# Questions on a designed binder for a DUF5615 domain-containing protein

The target is a bacterial DUF5615 domain-containing protein.

Target sequence: MHLLVDQNIPPQVADELVTLRYQASHVGRLGMARADDSEIIRYAEVHRMVLVTQDLGIALKMPQRHFGLITLRKVPVPQMATAISDMLQDLAAAGISLENAFITIEPGRYRLHAP

Starting binder, the first working design: MKVSEREIARIKELMQEMLRRLKRDDDADAVGLLYGFKMKLREAIRRGTLDARRIRDMMREAIENYDRLEDEDERKRTLERAIEELIRRL

Co-folded model of the target and the binder:
């Protein structure tokens, strides 16, 4: 699993995810700081990445098949990486794949939205 | 290439639920429902069982308008209007 962290999330969150033993890349460090949603979605599709963002609207642009979308809502920056990690551990324990999944994370909870 | 009446009724029910969630200020749930609907619509178009290209074009336009806006209240109203128009045209 490889997480692609969007420009609207600070790069330190990607660093913290790596410390938690996830593969994570930040779009700003890939030279994509100015990329639009379509470019970021296509990059994630080509490289089989899970897209991580704060924008709800990107969910409506996702292709039918993708490797996962995680949207953080009102989560303070210091808590973002652990919130993502806790959710990923829950899904793994439940045997739930991120393929084609849209997940929203808020303080204290997450929701998996069915396709 | 016609959408069955039963399928249209389910689409309308789903869209009405999306409106109720937007009015309760639960935009994450509303977007989540719309995400699921879009995926089912694409599947039906891919199988050729639905003349859904018109509906898809209407939804694509609504999404583009939503993305252009910065104000969250105006963004929600744009989704509401698009959903209401889809319900009316179904």
């Amino acid at each position: 699993m490889h997480l692609l962290v969007d420009q609207n999330i600070p790069p330190q969150v990607a660093d913290e995810l790596v410390t938690l033993r996830y593969q994570a890349s930040h779009v700003g460090r890939l030279g994509m700081a100015r990329a639009d949603d379509s470019e970021i979605i296509r990059y994630a599709e080509v490289h089989r990445m899970v897209l991580v963002t704060q924008d709800l609207g990107i969910a409506l642009k996702m292709p039918q098949r993708h490797f996962g979308l995680i949207t953080l809502r009102k989560v303070p920056v210091p808590q973002m990486a652990t919130a993502i990690s806790d959710m990923l551990q829950d899904l793994a324990a439940a045997g739930i794949s991120l393929e084609n999944a849209f997940i929203t994370i808020e303080p204290g909870r997450y929701r998996l939205h069915a396709p | 290439m016609k959408v069955s009446e039963r399928e249209i009724a389910r689409i309308k029910e789903l869209m009405q639920e999306m409106l109720r969630r937007l009015k309760r200020d639960d935009d994450a749930d509303a977007v989540g429902l719309l995400y699921g609907f879009k995926m089912k619509l694409r599947e039906a178009i891919r199988r050729g069982t639905l003349d859904a290209r018109r509906i898809r074009d209407m939804m694509r336009e609504a999404i583009e308008n939503y993305d252009r806006l910065e104000d969250e209240d105006e963004r929600k109203r744009t989704l509401e209007r698009a959903i209401e128009e889809l319900i009316r045209r179904l």

Nothing here was measured in a laboratory; the structures and the effects on binding are all computational predictions.

## 1. Positions 36 and 38

Problem: Gly36 and Lys38 lie on the binder's second helix. A mutant carries two substitutions, valine in place of Gly36 and asparagine in place of Lys38. How is the thermodynamic favourability of binding affected?

Solution: It is predicted to go up, and both substitutions are carried into the working design. Gly36 only grazes the target's Ala114 and Pro115, whereas Val36 packs against the target's His113. Lys38 packs on the target's Leu60 and hydrogen-bonds to the backbone of its Met62; Asn38 keeps just a light touch on Leu60. The binder's Arg42 now makes the bond to the Met62 backbone. Valine's added nonpolar surface may help, but the pair is tested together, so neither change can be credited alone.

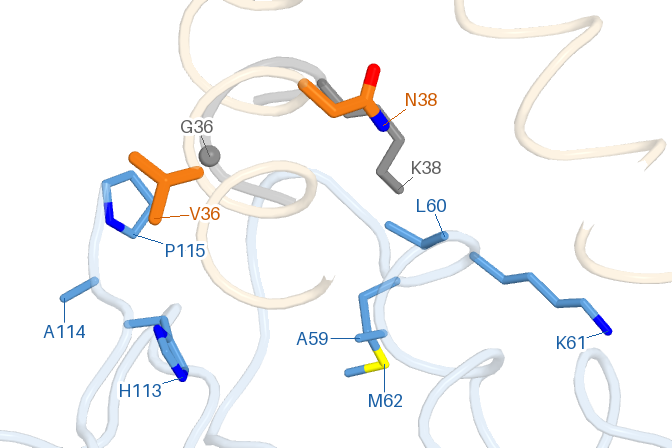
Asparagine in place of Lys38 and valine in place of Gly36, with old side chains gray, new ones orange and target residues, including Leu60, Met62 and His113, blue. Only one of the repeated predictions is pictured each time, with dashes for its possible hydrogen bonds; the description keeps to bonds found in a majority of the models.

## 2. Position 63

Problem: Ile63 is on the binder's third helix. Is binding to the target enhanced by the mutant with methionine in place of Ile63?

Solution: Yes, the prediction is a large enhancement, and Met63 joins the working design. Locally this is a surprise: Ile63 packs on the target's Leu60, while Met63 has no lasting contact. The differences appear elsewhere. The binder's Leu19 now packs on Leu60, Asp25 pairs with the target's Arg73, and Asp29 pairs with its Arg109. In exchange, Asp27 loses its salt bridge to Arg73 and Tyr35 its packing on Pro115. A resettled interface may be the cause, but the contacts do not prove it.

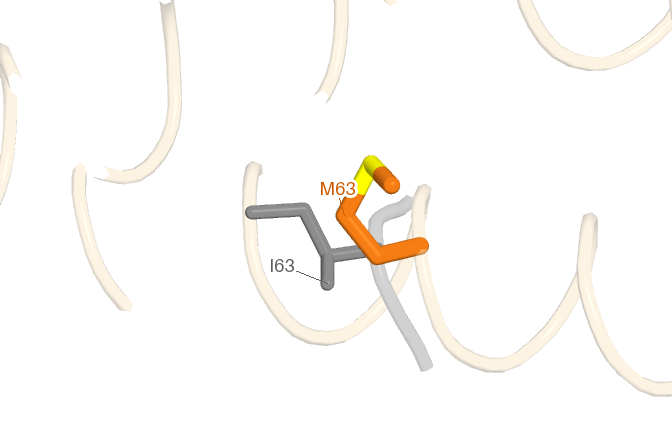
Methionine in place of Ile63, with the old binder laid onto the new pose and no target residue close enough to be drawn.

## 3. Position 43

Problem: Glu43 sits on the second helix, at the edge of the interface. Evaluate leucine in place of Glu43: better binder, worse binder, or equivalent?

Solution: A much worse binder, according to the prediction, so Glu43 stays. The site itself says little, since both side chains merely brush the target's Gln64. Elsewhere, the binder loses Leu19's packing on Leu60 and the salt bridges from Asp25 to Arg73 and from Asp29 to Arg109. It gains one from Asp26 to the target's Arg111. The substitution swaps a charged side chain for a nonpolar one, but the contacts do not show why that should cost so much.

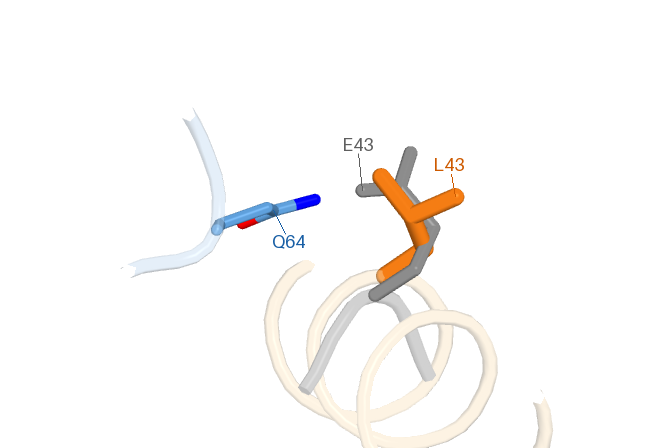
Leucine in place of Glu43, beside Gln64 of the target.

## 4. Position 42

Problem: Arg42 is also on the second helix. Does the mutant with phenylalanine in place of Arg42 show enhanced affinity over the working design?

Solution: No, the predicted affinity is greatly diminished, and Arg42 is kept. Arg42 hydrogen-bonds to the backbone of the target's Met62 and packs on its Gln64. Phe42 keeps the packing but not the bond, a likely part of the loss because its side chain is nonpolar. The binder's Asp26 and Asp27 pick up salt bridges with target arginines, while those of Asp25 and Asp29 disappear, as does Leu19's packing on Leu60.

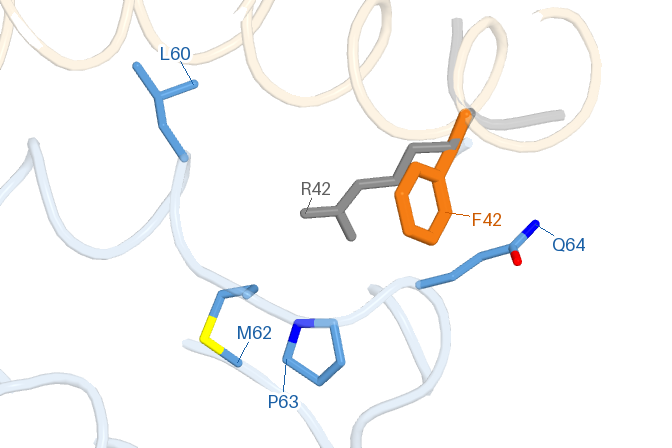
Phenylalanine in place of Arg42, near Leu60, Met62, Pro63 and Gln64 of the target.

## 5. Position 26

Problem: Asp26 lies in the loop between the binder's first and second helices. With threonine in place of Asp26, is binding to the target tightened or loosened?

Solution: Loosened, and by a wide margin, if the prediction holds; the working design does not change. Asp26 has only a faint contact with the target's Lys74. Thr26 makes more local contact, packing on the target's Glu106 and hydrogen-bonding to it. Yet Asp25 loses its salt bridge with Arg73, Leu19 leaves Leu60, and Asp29 ends up near the like-charged Glu106. One plausible reason is the loss of a negative charge facing a basic stretch of the target.

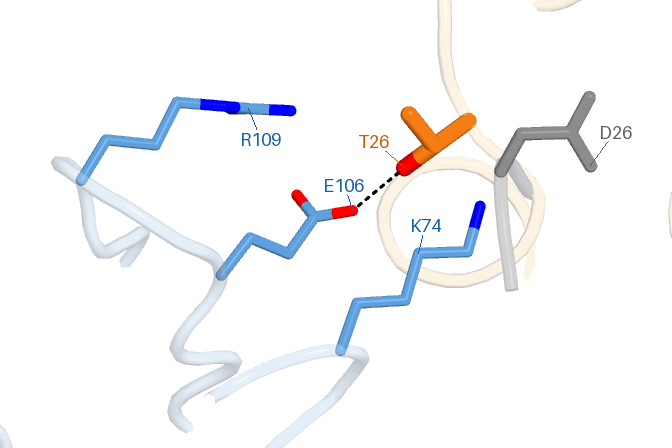
Threonine in place of Asp26, near Lys74, Glu106 and Arg109 of the target.

## 6. Position 39

Problem: Met39 is on the second helix, facing the target. Would the binder bind better or worse after phenylalanine replaces Met39?

Solution: Much worse, the prediction suggests, and Met39 remains. In the working design it packs against the target's Met62, Gln64 and Pro115. For the Phe39 mutant the modelling settles on no trustworthy arrangement, so there are no new contacts to read. Phenylalanine is also nonpolar, so its bulkier, rigid ring may be what this site cannot accept.

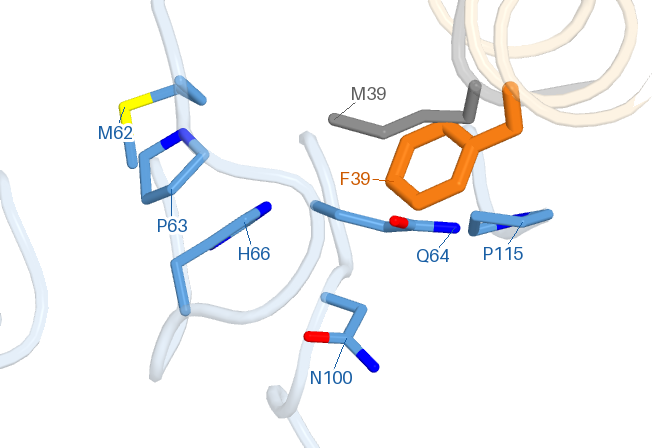
Phenylalanine in place of Met39, near Met62, Gln64, Pro115 and other target residues.

## 7. Position 32

Problem: Gly32 is on the second helix and has no side chain. How is the favourability of binding affected by serine in place of Gly32?

Solution: It is predicted to go down sharply, and the glycine is retained. Gly32 lightly touches the target's Phe102 and His113. With Ser32, the predicted complex is too uncertain to interpret. Serine is small, so a tempting inference is that there is little room here for any side chain, though no modelled contact confirms it.

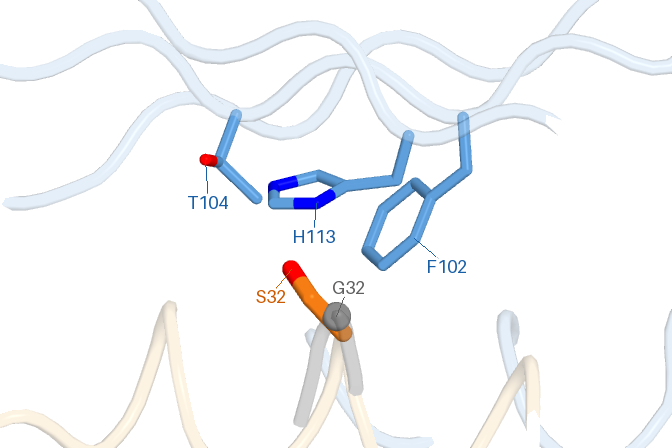
Serine in place of Gly32, near Phe102, Thr104 and His113 of the target.

## 8. Positions 36 and 42

Problem: Two second-helix positions change together, with leucine in place of Val36 and glutamine in place of Arg42. Is binding to the target enhanced by this mutant?

Solution: No, it is expected to be strongly diminished, so both substitutions are dropped. Neither site explains this. Leu36 keeps Val36's packing on His113 and adds Ala114 and Pro115, while Gln42 retains both the hydrogen bond to the Met62 backbone and the packing on Gln64. The losses lie elsewhere: Leu19 on Leu60, Asp25 with Arg73, and Asp29 with Arg109. Glutamine lacks arginine's positive charge, which may matter, but the trial cannot separate the two changes.

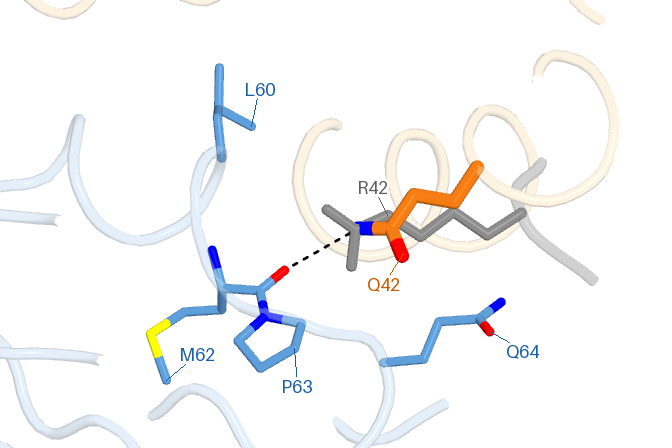
Glutamine in place of Arg42, near Leu60, Met62, Pro63 and Gln64 of the target.

## 9. Position 25

Problem: Asp25 is at the end of the first helix. Evaluate glutamate in place of Asp25: better binder, worse binder, or equivalent?

Solution: A far worse binder by prediction, and the aspartate stays. Asp25 forms a salt bridge with the target's Arg73 and packs on Lys74; Glu25 holds no steady contact. Asp26 forms new salt bridges with Arg109 and Arg111 but also approaches the like-charged Glu106, and Leu19 loses Leu60. Since the charge is unchanged, the longer side chain is the likely difficulty.

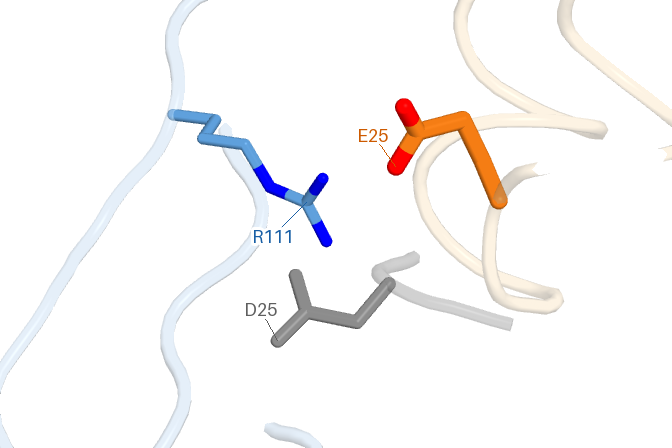
Glutamate in place of Asp25, with the old binder laid onto the new pose, near Arg111 of the target.

## 10. Positions 23 and 32

Problem: This mutant has leucine in place of Lys23, on the first helix, and proline in place of Gly32, on the second. Does it show enhanced affinity over the working design?

Solution: No, the model predicts a severe drop, and neither substitution is kept. Lys23 skims the target's Asp55 and Gly57, and Leu23 has no stable contact. Pro32 packs on Phe102 and His113, more than Gly32 manages. Even so, Val31 loses Phe102, Ala28 loses Thr104, and Asp25 loses Arg73, although Asp26 gains Arg73 and Lys74. Proline generally fits poorly within a helix, which may contribute, but the joint test cannot assign blame.

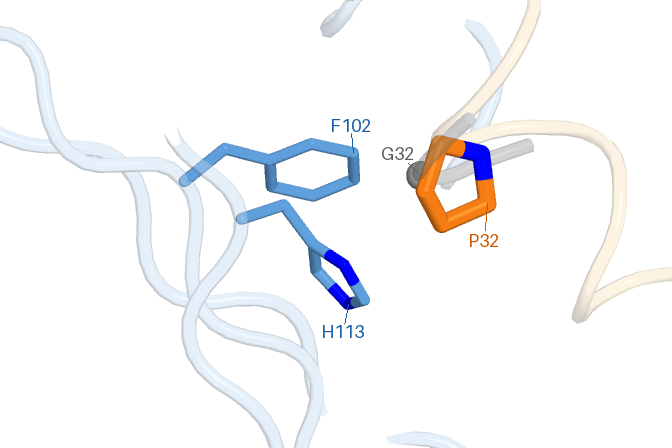
Proline in place of Gly32, near Phe102 and His113 of the target.

## 11. Position 25 again

Problem: The first-helix Asp25 is now exchanged for an uncharged residue. With methionine in place of Asp25, is binding to the target tightened or loosened?

Solution: Loosened considerably, as far as the prediction can tell, and Asp25 is retained. The salt bridge with Arg73 and the packing on Lys74 vanish, Met25 finds no lasting partner, and the whole binder shifts on the target. Methionine has no charge to offer Arg73, which probably accounts for some of the loss.

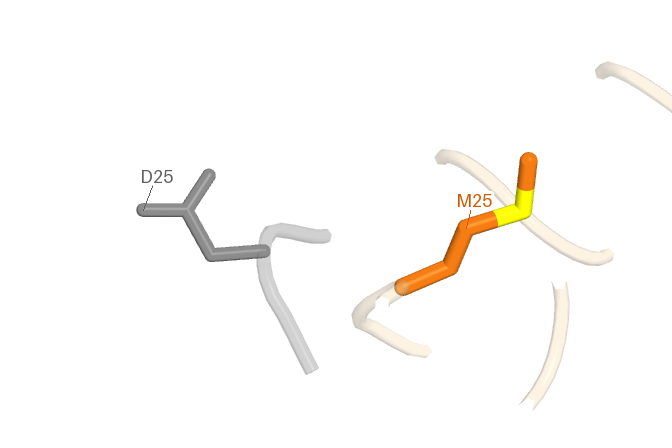
Methionine in place of Asp25, with the old binder laid onto the new pose and no target residue close enough to be drawn.

## 12. Position 35

Problem: Tyr35 is on the second helix, at the heart of the interface. Would the binder bind better or worse after phenylalanine replaces Tyr35?

Solution: Markedly worse, by the computed ranking, so the tyrosine stays. Tyr35 packs on the target's Ala59, Phe102 and His113, and hydrogen-bonds to His66 and to the backbone of Asn100. The Phe35 complex cannot be modelled with confidence. Phenylalanine keeps an aromatic ring but lacks the hydroxyl group, so the lost polar contacts are a reasonable suspect.

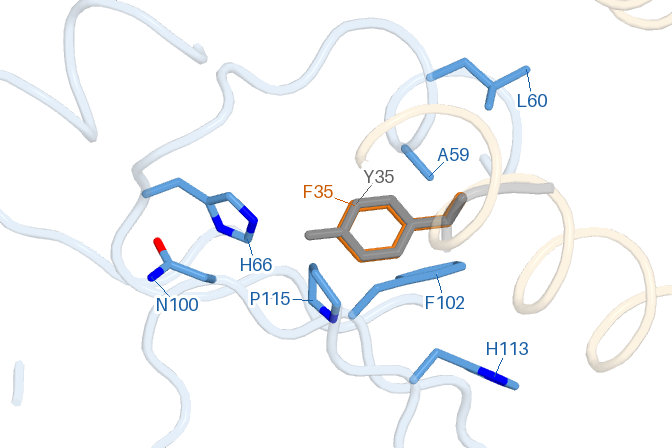
Phenylalanine in place of Tyr35, near Ala59, His66, Asn100, Phe102 and other target residues.

## 13. Positions 29 and 35

Problem: Both positions are on the second helix. The mutant has leucine in place of Asp29 and asparagine in place of Tyr35. How is the favourability of binding affected?

Solution: It is predicted to fall steeply, and the working design is unchanged. Asp29's salt bridges with the target's Arg109 and Arg111 give way to Leu29 packing on Arg111 alone. Asn35 keeps Phe102 but loses Tyr35's other contacts, including both hydrogen bonds, and the binder shifts. Lost charge and lost aromatic surface could each contribute; the trial does not divide the cost between them.

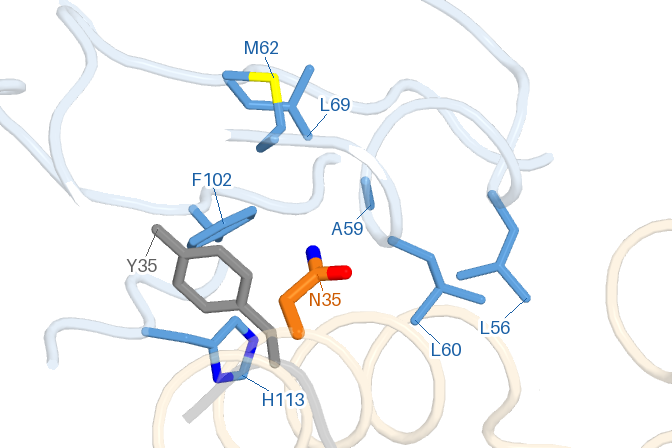
Asparagine in place of Tyr35, near Ala59, Met62, Phe102, His113 and other target residues.

## 14. Position 15

Problem: Met15 is on the first helix, at the fringe of the interface. Is binding to the target enhanced by the mutant with valine in place of Met15?

Solution: Yes, a plain enhancement is predicted, and Val15 enters the working design. Old and new side chains alike just reach the target's Leu60, so the direct contact explains nothing. Elsewhere, Asp26 gains salt bridges with Arg73 and Lys74 as Asp25 gives up its own with Arg73, and Met39's backbone hydrogen-bonds to Gln64. These changes may underlie the gain, but how valine would bring them about is unclear.

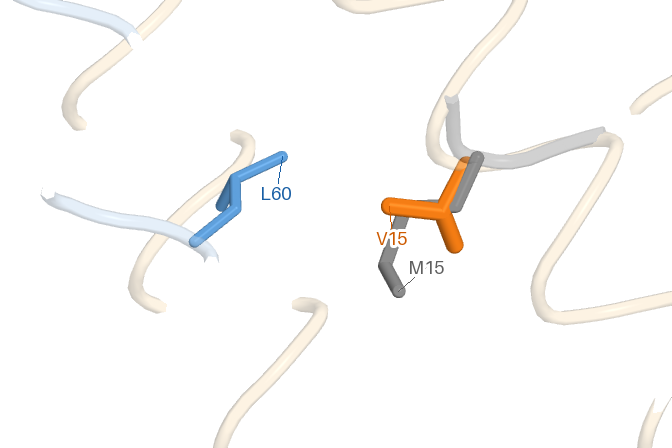
Valine in place of Met15, near Leu60 of the target.

## 15. Position 39 again

Problem: Met39, on the second helix, is tested with a charged replacement. Evaluate glutamate in place of Met39: better binder, worse binder, or equivalent?

Solution: A much worse binder, the prediction says, and methionine remains. Met39 packs on Met62, Gln64 and Pro115, and its backbone hydrogen-bonds to Gln64. Glu39 retains only the packing on Pro115. A charged side chain is probably a poor replacement for a nonpolar one at this packed site.

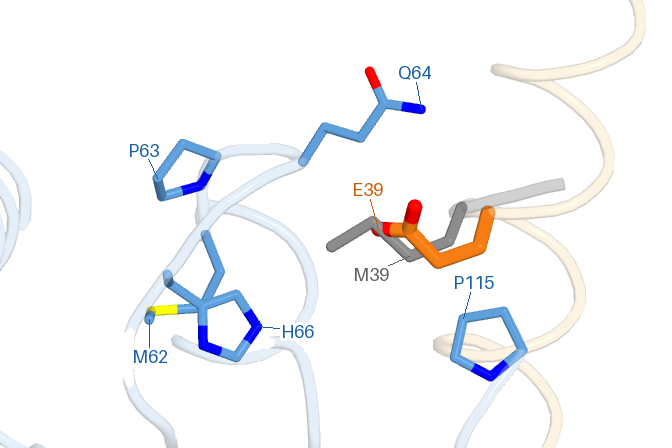
Glutamate in place of Met39, near Met62, Gln64, Pro115 and other target residues.

## 16. Position 35 again

Problem: Tyr35, on the second helix, is exchanged for another ring-bearing residue. Does the mutant with histidine in place of Tyr35 show enhanced affinity over the working design?

Solution: No, its predicted affinity is far lower, and Tyr35 is kept. Tyr35 now packs on Pro115 as well as Ala59, Phe102 and His113, with its hydrogen bonds to His66 and the Asn100 backbone intact. His35 holds only Phe102. Its smaller ring probably cannot replace tyrosine's combination of broad packing and polar contact.

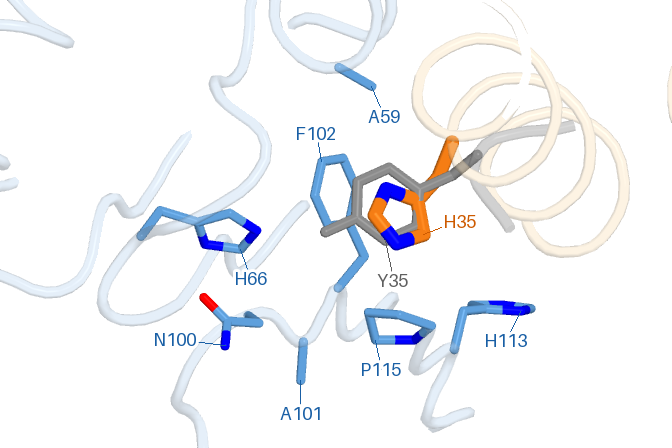
Histidine in place of Tyr35, near Ala59, His66, Asn100, Phe102 and other target residues.

## 17. Position 34

Problem: Leu34 is on the second helix. With methionine in place of Leu34, is binding to the target tightened or loosened?

Solution: Loosened substantially, in the model's estimate, and Leu34 stays. Leu34 packs on the target's Leu60, while Met34 scarcely reaches it. Asp26 also loses its salt bridges with Arg73 and Lys74, despite new packing by Ala28 on Leu56 and Lys40 on Pro115. Both residues are nonpolar, so the difference in shape is the likelier issue.

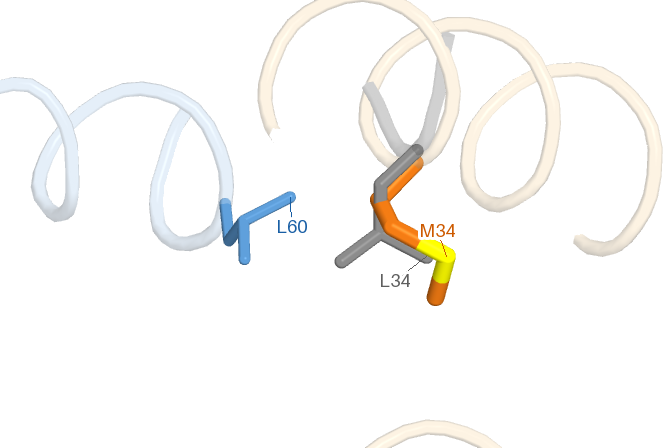
Methionine in place of Leu34, near Leu60 of the target.

## What this target wants from a binder

The overall best is the mutant from question 14, which carries Val15, Val36, Asn38 and Met63 and is predicted to bind far better than the starting design.

Final binder: MKVSEREIARIKELVQEMLRRLKRDDDADAVGLLYVFNMKLREAIRRGTLDARRIRDMMREAMENYDRLEDEDERKRTLERAIEELIRRL

The predictions favor a second helix that carries most of the interface. Position 35 wants tyrosine, which joins aromatic packing to hydrogen bonding; phenylalanine and histidine each fall well short, as does asparagine in a paired test. Position 39 wants methionine, with bulky aromatic and charged replacements best avoided. Position 34 favors leucine against the target's Leu60.

The target's Arg73, Lys74, Arg109 and Arg111 call for acidic side chains at binder positions 26 and 29, though the evidence at 29 comes from a double mutant. Aspartate also outperforms glutamate and methionine at 25, in tests made before Asp26 takes over the pairing with Arg73.

Arginine is favored at 42, where phenylalanine loses a hydrogen bond; glutamine keeps it, but is tried only alongside another change. Glycine is the safer choice at 32, and glutamate at 43. Valine at 36 belongs to a successful pair, so its own share is unknown. The gains from Met63 and Val15 are a reminder that a helpful substitution need not touch the target firmly, and that added local contact, as with Thr26, does not guarantee a better prediction.

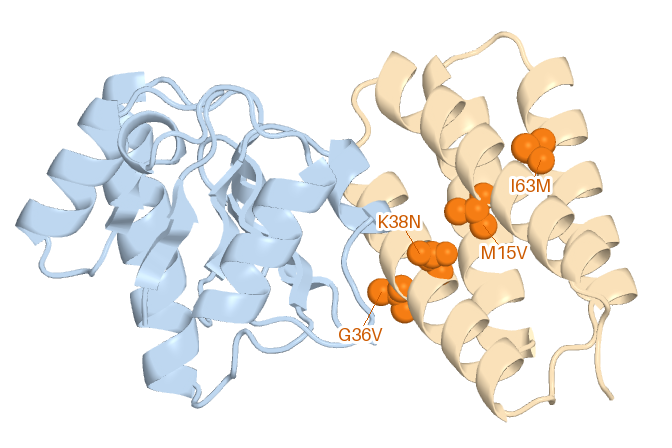
The whole final complex, with the target pale blue, the binder pale orange and the side chains that differ from the start shown as orange spheres.